# Designing an antibody Fv against a Microbacterium keratanolyticum regulator

## The starting design and how it sits

The target is a metal-sensitive transcriptional regulator from Microbacterium keratanolyticum, possibly a single domain of it. All structures and binding outcomes here are computed predictions rather than measurements.

Target sequence: MVIEDIKKRALHRTSILEGQLRGITRMIEGEEYCMDIITQTRAIQKSLESLNRLLLENHLRTHVTHMIEAGGDTRDQAVAELMKAFDFQGK

Starting design: VH: EVQLVESGGGLVQPGGSLRLSCAASGFILEDYAMHWVRQAPGKGLEWVASILLMAEITSYADSVKGRFTISADTSKNTAYLQMNSLRAEDTAVYYCARDGDLDPDSDPDNYGMAYWGQGTLVTVSS VL: DIQMTQSPSSLSASVGDRVTITCRASQSIYNNLAWYQQKPGKAPKLLIYSASKLQSGVPSRFSGSRSGTDFTLTISSLQPEDFATYYCQQTVNILGPRTFGQGTKVEIK

Co-folded model of the target and the binder:
Amino acid sequence: MVIEDIKKRALHRTSILEGQLRGITRMIEGEEYCMDIITQTRAIQKSLESLNRLLLENHLRTHVTHMIEAGGDTRDQAVAELMKAFDFQGK
Amino acid sequence: EVQLVESGGGLVQPGGSLRLSCAASGFILEDYAMHWVRQAPGKGLEWVASILLMAEITSYADSVKGRFTISADTSKNTAYLQMNSLRAEDTAVYYCARDGDLDPDSDPDNYGMAYWGQGTLVTVSS
Amino acid sequence: DIQMTQSPSSLSASVGDRVTITCRASQSIYNNLAWYQQKPGKAPKLLIYSASKLQSGVPSRFSGSRSGTDFTLTISSLQPEDFATYYCQQTVNILGPRTFGQGTKVEIK
Repeated sequence: MVIEDIKKRALHRTSILEGQLRGITRMIEGEEYCMDIITQTRAIQKSLESLNRLLLENHLRTHVTHMIEAGGDTRDQAVAELMKAFDFQGK
Repeated sequence: EVQLVESGGGLVQPGGSLRLSCAASGFILEDYAMHWVRQAPGKGLEWVASILLMAEITSYADSVKGRFTISADTSKNTAYLQMNSLRAEDTAVYYCARDGDLDPDSDPDNYGMAYWGQGTLVTVSS
Repeated sequence: DIQMTQSPSSLSASVGDRVTITCRASQSIYNNLAWYQQKPGKAPKLLIYSASKLQSGVPSRFSGSRSGTDFTLTISSLQPEDFATYYCQQTVNILGPRTFGQGTKVEIK
């Protein structure tokens, strides 16, 4: 579940990301300098990381808090979810 | 309600430095592109610099590149323009501005500057 | 670099007149154009975004259109509060450059 104000912020950020991707398409079509294009591609990566942090904040505030307060197996499930979320690129 | 309030303008000698502030309220600064636009006395509008914090990216007009730095402090919800090596042609009213909100009936490239501060005057004079 | 050429630089008109201001881009900018109104001593006010979309709170007498790289702001029936300077701005990239036209001053005849 996403809190209403977080939903509005997330949708706005995804709208900016769409514009950034269209900008990259225009730069490629215009045969702009590759390093300039790569700079914009890296900006999109950072925007996505920022979006992930916003969504994680919502998850912590809405679901994990309730699961921890419930205790027992529910709390253990919340801990397991967080461990998995931070382990996605571990090796 | 969205509000932008510029401050920090004043009289400064050529070669000097000045830091402008844009205090934002009614929105989370990180979510939007923020801009500085200036207007020399009796002249038109000139884009100066932009920042998108969520992407950690900035850009500058050629006329200020290397001399001006746009930045922001998310804990204060405030954007800044650091102006160094000031010249007489930098004399202007400086506005901060924010892009508009999502319009579901428009393409994602809707970047009109919907919100503006009142402006702060910078005078570069001997 | 995208250059925006705005015309006329000034015009005189009477209340009730239809007013047309033109802005030409030096290359294709698609619909990425905004129009602003500025009164003396005030900050600019956004009128039109995406070439033809009316900003919230702006009277319906204002409209924008595009034909290729030529963009037009139209005031269908000029009102006393519309005497101001008008600027176009290309908005192709969110961070810029965000180039303005040189402005059009609309004065009362």

Numbering is sequential along each chain. Binder residues are marked heavy or light, and unmarked residues belong to the target.

The Fv sits on a largely helical surface. In CDR-H1, heavy E30 forms a salt bridge with R13, heavy D31 pairs with R9 and R13, and heavy I28 and heavy Y32 rest on R9 and H12. CDR-H2 reaches from R13 and I16 across to A43, K46 and S47, while CDR-H3 lies over E18, G19 and R22. Light Y30 packs against R26, and light I94 against I16.

## The heavy loops and CDR-L1

Trial 1 changes Y to T at heavy position 111, where the tyrosine only grazes I16. Affinity is expected to stay about the same, and the starting design remains the running best. The variant's placement is uncertain, so little can be said about the threonine.

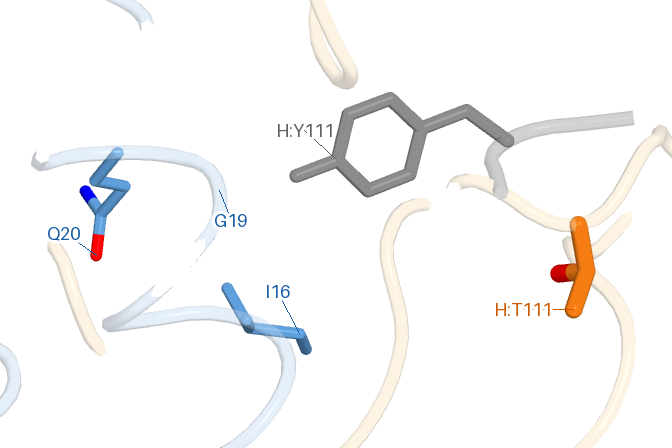
Y to T at heavy 111 near I16, G19 and Q20, with the old side chain gray, the new one orange and target residues blue. The close-ups each come from a single predicted structure, whose polar contacts are dashed; some don't hold up in repeat predictions, and the text doesn't count them.

Trial 2 makes three heavy mutations: D to N at position 31, Y to V at 32 and M to I at 54. The aspartate pairs with R9 and R13, the tyrosine rests on H12, and the methionine packs against R13, I16 and S47. The set is predicted to impair binding and is dropped. No reliable pose emerges. Losing a negative charge beside the arginines is a plausible cause, though the mutations cannot be separated.

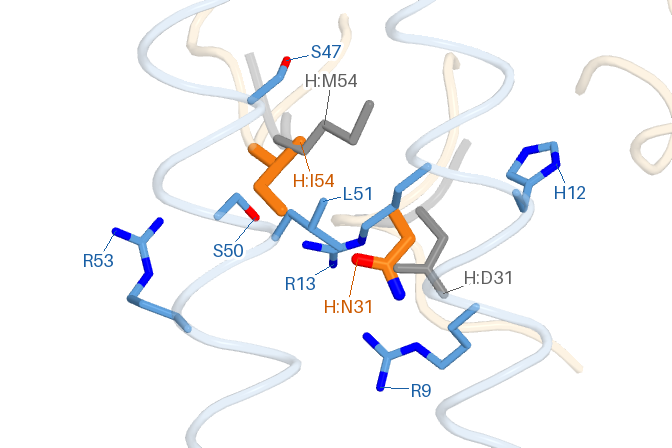
M to I at heavy 54 and D to N at heavy 31, overlaid on the earlier pose near R9, H12, R13, S47 and S50.

Trial 3 changes N to Y at light position 32, which brushes R26. This is computed to be favorable and becomes the running best. The tyrosine makes only slight contact with R22. A larger side chain may suit this arginine-rich patch, but so faint a contact hardly explains the gain.

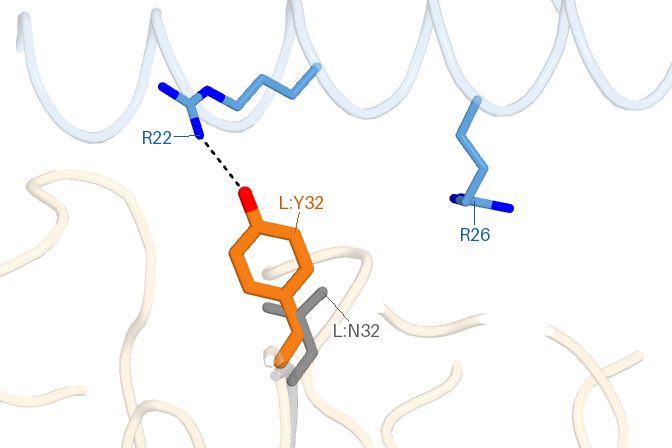
N to Y at light 32, with R22 and R26.

Trial 4 combines L to Q at heavy position 52, G to V at heavy 100 and P to L at heavy 108. The leucine lies against I16, the glycine just reaches H12, and the proline sits on S15 and E18. Together they are expected to reduce affinity, and none is kept. With the pose unresolved, a polar group beside I16 and a reshaped CDR-H3 are both possible causes.

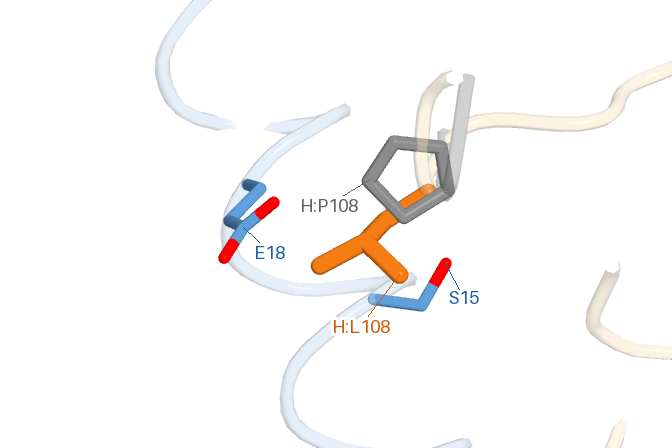
P to L at heavy 108, with S15 and E18.

Trial 5 changes I to V at heavy position 28, D to Y at heavy 31 and Y to F at light 32. Both heavy residues touch R9, the aspartate also pairs with R13, and the light tyrosine skims R22. The prediction is strongly unfavorable, so the running best stands. The variant cannot be placed with confidence. A bulky, neutral ring cannot replace the aspartate's salt bridges, which may account for much of the loss.

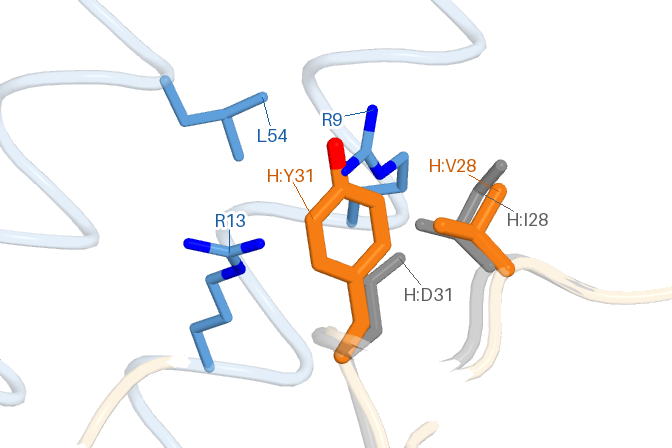
D to Y at heavy 31 and I to V at heavy 28, overlaid on the earlier pose with R9, R13 and L54.

Trial 6 changes L to I at heavy position 52, D to S at heavy 101 and V to E at light 92. The leucine packs on I16, while the aspartate and valine lightly touch H12 and R26, respectively. Binding is predicted to be impaired, and the set is discarded. There is no dependable pose to show which mutation is responsible.

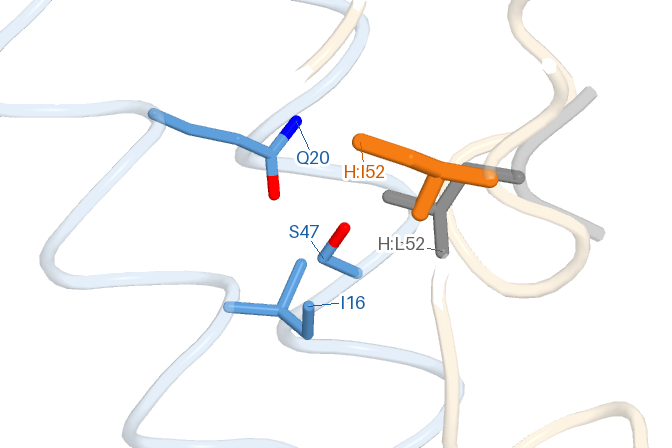
L to I at heavy 52, with I16, Q20 and S47.

Trial 7 pairs D to Q at heavy position 31 with G to N at heavy 100. The aspartate bridges to R9 and R13, and the glycine sits at the edge of H12. The pair is computed to be unfavorable and is not kept. Its pose is unclear. Glutamine can hydrogen-bond but carries no charge, so the result again fits a need for an acid here, although the asparagine may contribute.

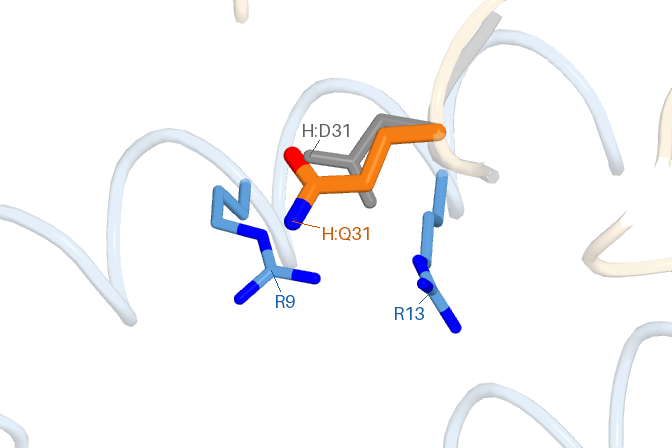
D to Q at heavy 31, overlaid on the earlier pose with R9 and R13.

## CDR-H2 and the start of CDR-H3

Trial 8 changes only M to I at heavy position 54, which lies against R13, I16 and S47. This is expected to reduce affinity, so methionine stays. No trustworthy pose is found. In this design, the shorter, branched isoleucine may fit less easily than the flexible methionine.

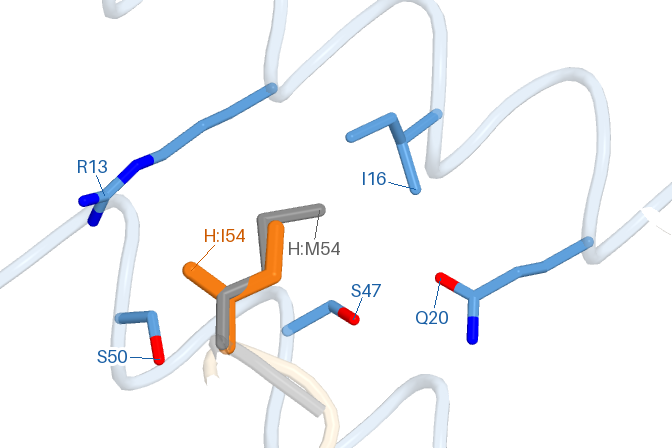
M to I at heavy 54, with R13, I16, Q20, S47 and S50.

Trial 9 changes G to P at heavy position 100, where the glycine has only a glancing contact with H12. The mutation is predicted to improve binding and joins the running best. Proline itself touches H12 just as lightly. Nearby, however, heavy L102 moves from L11 onto H12 and S15 and gains a backbone-mediated hydrogen bond with H12. Heavy P108 leaves S15, and heavy E56 loses its salt bridge with K46. Proline restricts the backbone, so it probably helps by shaping CDR-H3.

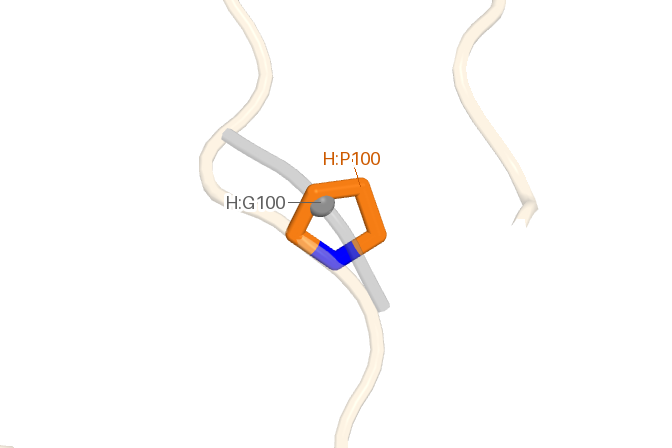
G to P at heavy 100, with no target residue close enough to be drawn.

## The light loops, CDR-H1 and CDR-H2

Trial 10 makes three light mutations: Y to F at position 32, V to L at 92 and N to K at 93. By now the tyrosine hydrogen-bonds to R22, the valine meets R26 through packing and a backbone-mediated hydrogen bond, and the asparagine brushes G23 and R26. The combination is expected to enhance affinity and is carried forward. The phenylalanine packs on R26, the leucine only grazes it, and the lysine forms a salt bridge with target E32. Heavy M54 loses its packing on S47, and light I94 loosens from I16. The new charge pair is a likely contributor, though it is not tested alone.

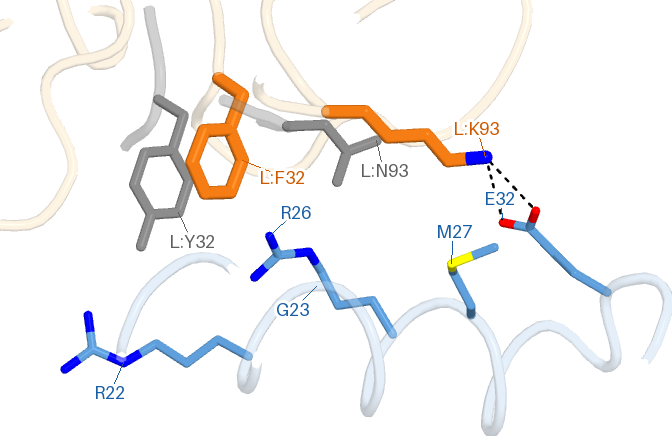
N to K at light 93 and Y to F at light 32, with R22, G23, R26, M27 and target E32.

Trial 11 changes Y to F at heavy position 32, which rests on H12. The effect is computed to be neutral, and tyrosine is retained. Phenylalanine packs on H12 too, suggesting that the hydroxyl adds little.

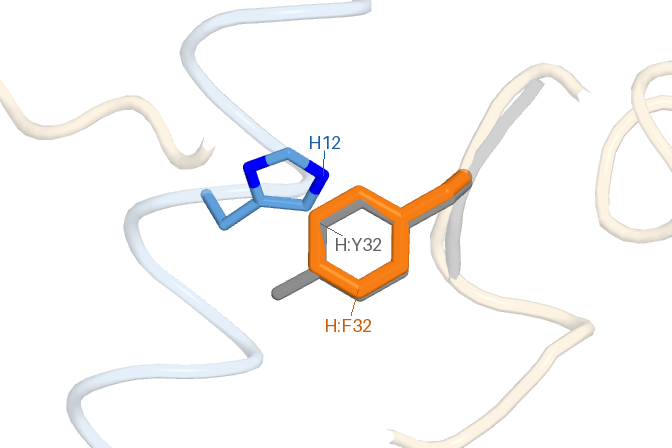
Y to F at heavy 32, with H12.

Trial 12 returns to M to I at heavy position 54, where the methionine now packs on R13 and I16. This time binding is predicted to be essentially unchanged, and the running best holds. Isoleucine keeps those contacts, packs on S50 and adds backbone-mediated hydrogen bonds with S47 and S50, while heavy E30 loses its hydrogen bond to S50. These changes may offset one another. The contrast with trial 8 suggests that this mutation's effect depends on the surrounding design.

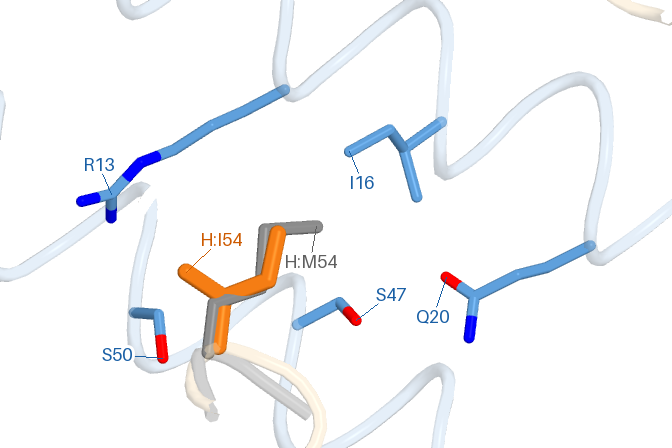
M to I at heavy 54, shown with R13, I16, Q20, S47 and S50.

Trial 13 changes E to Y at heavy position 30, D to W at heavy 31 and K to G at light 93. The glutamate engages R13 and S50, the aspartate R9, R13 and H12, and the lysine target E32. Affinity is expected to fall sharply, and all three are dropped. The variant has no well-defined pose. Removing charge pairs at both ends of the interface is the likely reason, perhaps compounded by the bulk of the rings.

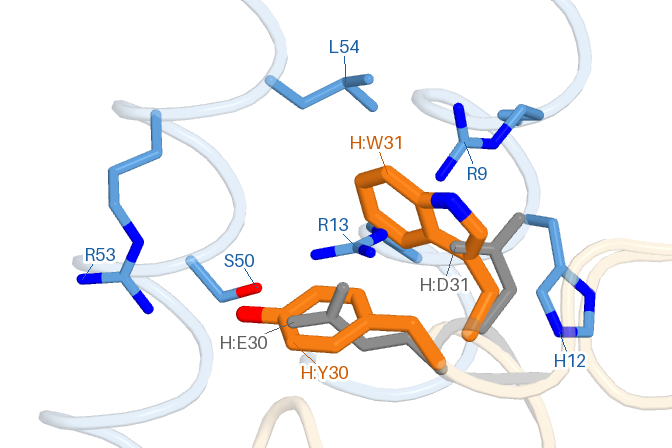
D to W at heavy 31 and E to Y at heavy 30, overlaid on the earlier pose near R9, H12, R13 and S50.

## CDR-L3 and CDR-L1

Trial 14 restores two starting residues, with L to V at light position 92 and K to N at light 93. The leucine skims R26, and the lysine pairs with target E32. The reversal is computed to be unfavorable, so leucine and lysine stay. Valine makes no lasting contact and asparagine just reaches G23, although light I94 packs on I16 again. The missing salt bridge is the most apparent explanation.

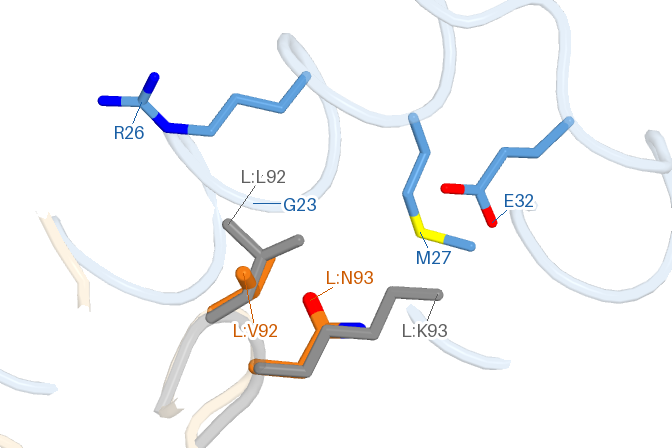
K to N at light 93 and L to V at light 92, with G23, R26, M27 and target E32.

Trial 15 changes F to L at light position 32 and I to L at light 94. The phenylalanine lies on R26, and the isoleucine faintly touches I16. The pair is predicted to improve binding and becomes the running best. Light L32 keeps the R26 contact, and light L94 settles against Q20. Elsewhere, heavy D107 gains a salt bridge with R22, heavy Y111 hydrogen-bonds to the backbone of G19, and light Y30 hydrogen-bonds to E29. The leucines may let neighboring loops seat better, but neither can be credited alone.

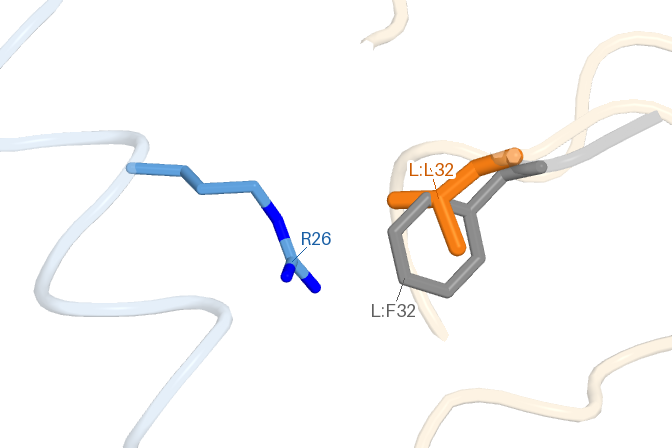
F to L at light 32, with R26.

Trial 16 changes L to D at light position 92, at the fringe of R26. No appreciable change in affinity is expected, and leucine remains. The aspartate gains a backbone-mediated hydrogen bond with R26 but no salt bridge. This tolerance suggests that light position 93 matters more than 92 in trial 14.

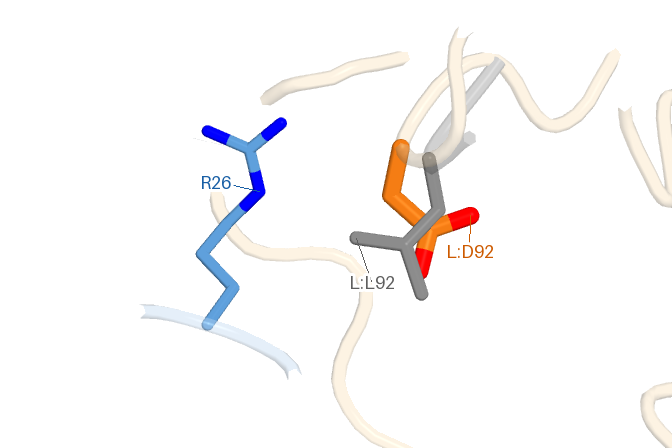
L to D at light 92, with R26.

## The resulting interface

The best design overall comes from trial 15. It carries heavy P100 and light L32, L92, K93 and L94. It is predicted to bind far better than the starting design, with moderate confidence in the modelled interface.

Final design: VH: EVQLVESGGGLVQPGGSLRLSCAASGFILEDYAMHWVRQAPGKGLEWVASILLMAEITSYADSVKGRFTISADTSKNTAYLQMNSLRAEDTAVYYCARDPDLDPDSDPDNYGMAYWGQGTLVTVSS VL: DIQMTQSPSSLSASVGDRVTITCRASQSIYNLLAWYQQKPGKAPKLLIYSASKLQSGVPSRFSGSRSGTDFTLTISSLQPEDFATYYCQQTLKLLGPRTFGQGTKVEIK

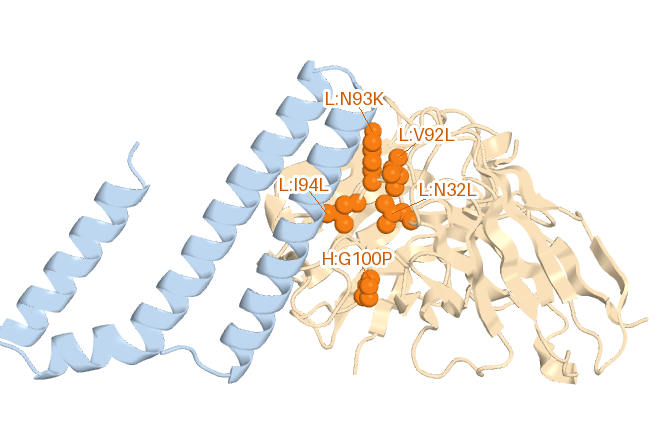
The whole final complex, with the target pale blue, the binder pale orange and side chains that differ from the start as orange spheres.

## What the target wants from a binder

The predictions favor complementary charges across the site. Acids at heavy 30 and 31 meet the R9 and R13 patch, acids at heavy 107 and 109 meet the R22 and R26 patch, and lysine at light 93 reaches target E32.

Between these, the models favor close packing: an aromatic ring at heavy 32 on H12, methionine at heavy 54 on R13 and I16, and leucine at heavy 102 along H12, S15 and I16. Proline at heavy 100 appears to position CDR-H3. Leucines at light 32 and 94, favored as a pair, cover R26 and Q20. Light 92 accepts either leucine or aspartate.

The main thing to avoid is giving up the charge pairs, especially for bulky aromatics in CDR-H1. Every variant lacking heavy D31 is predicted to bind less well, as is each that removes light K93, though all carry other mutations too. Isoleucine at heavy 54 offers no computed advantage, even when it adds contacts.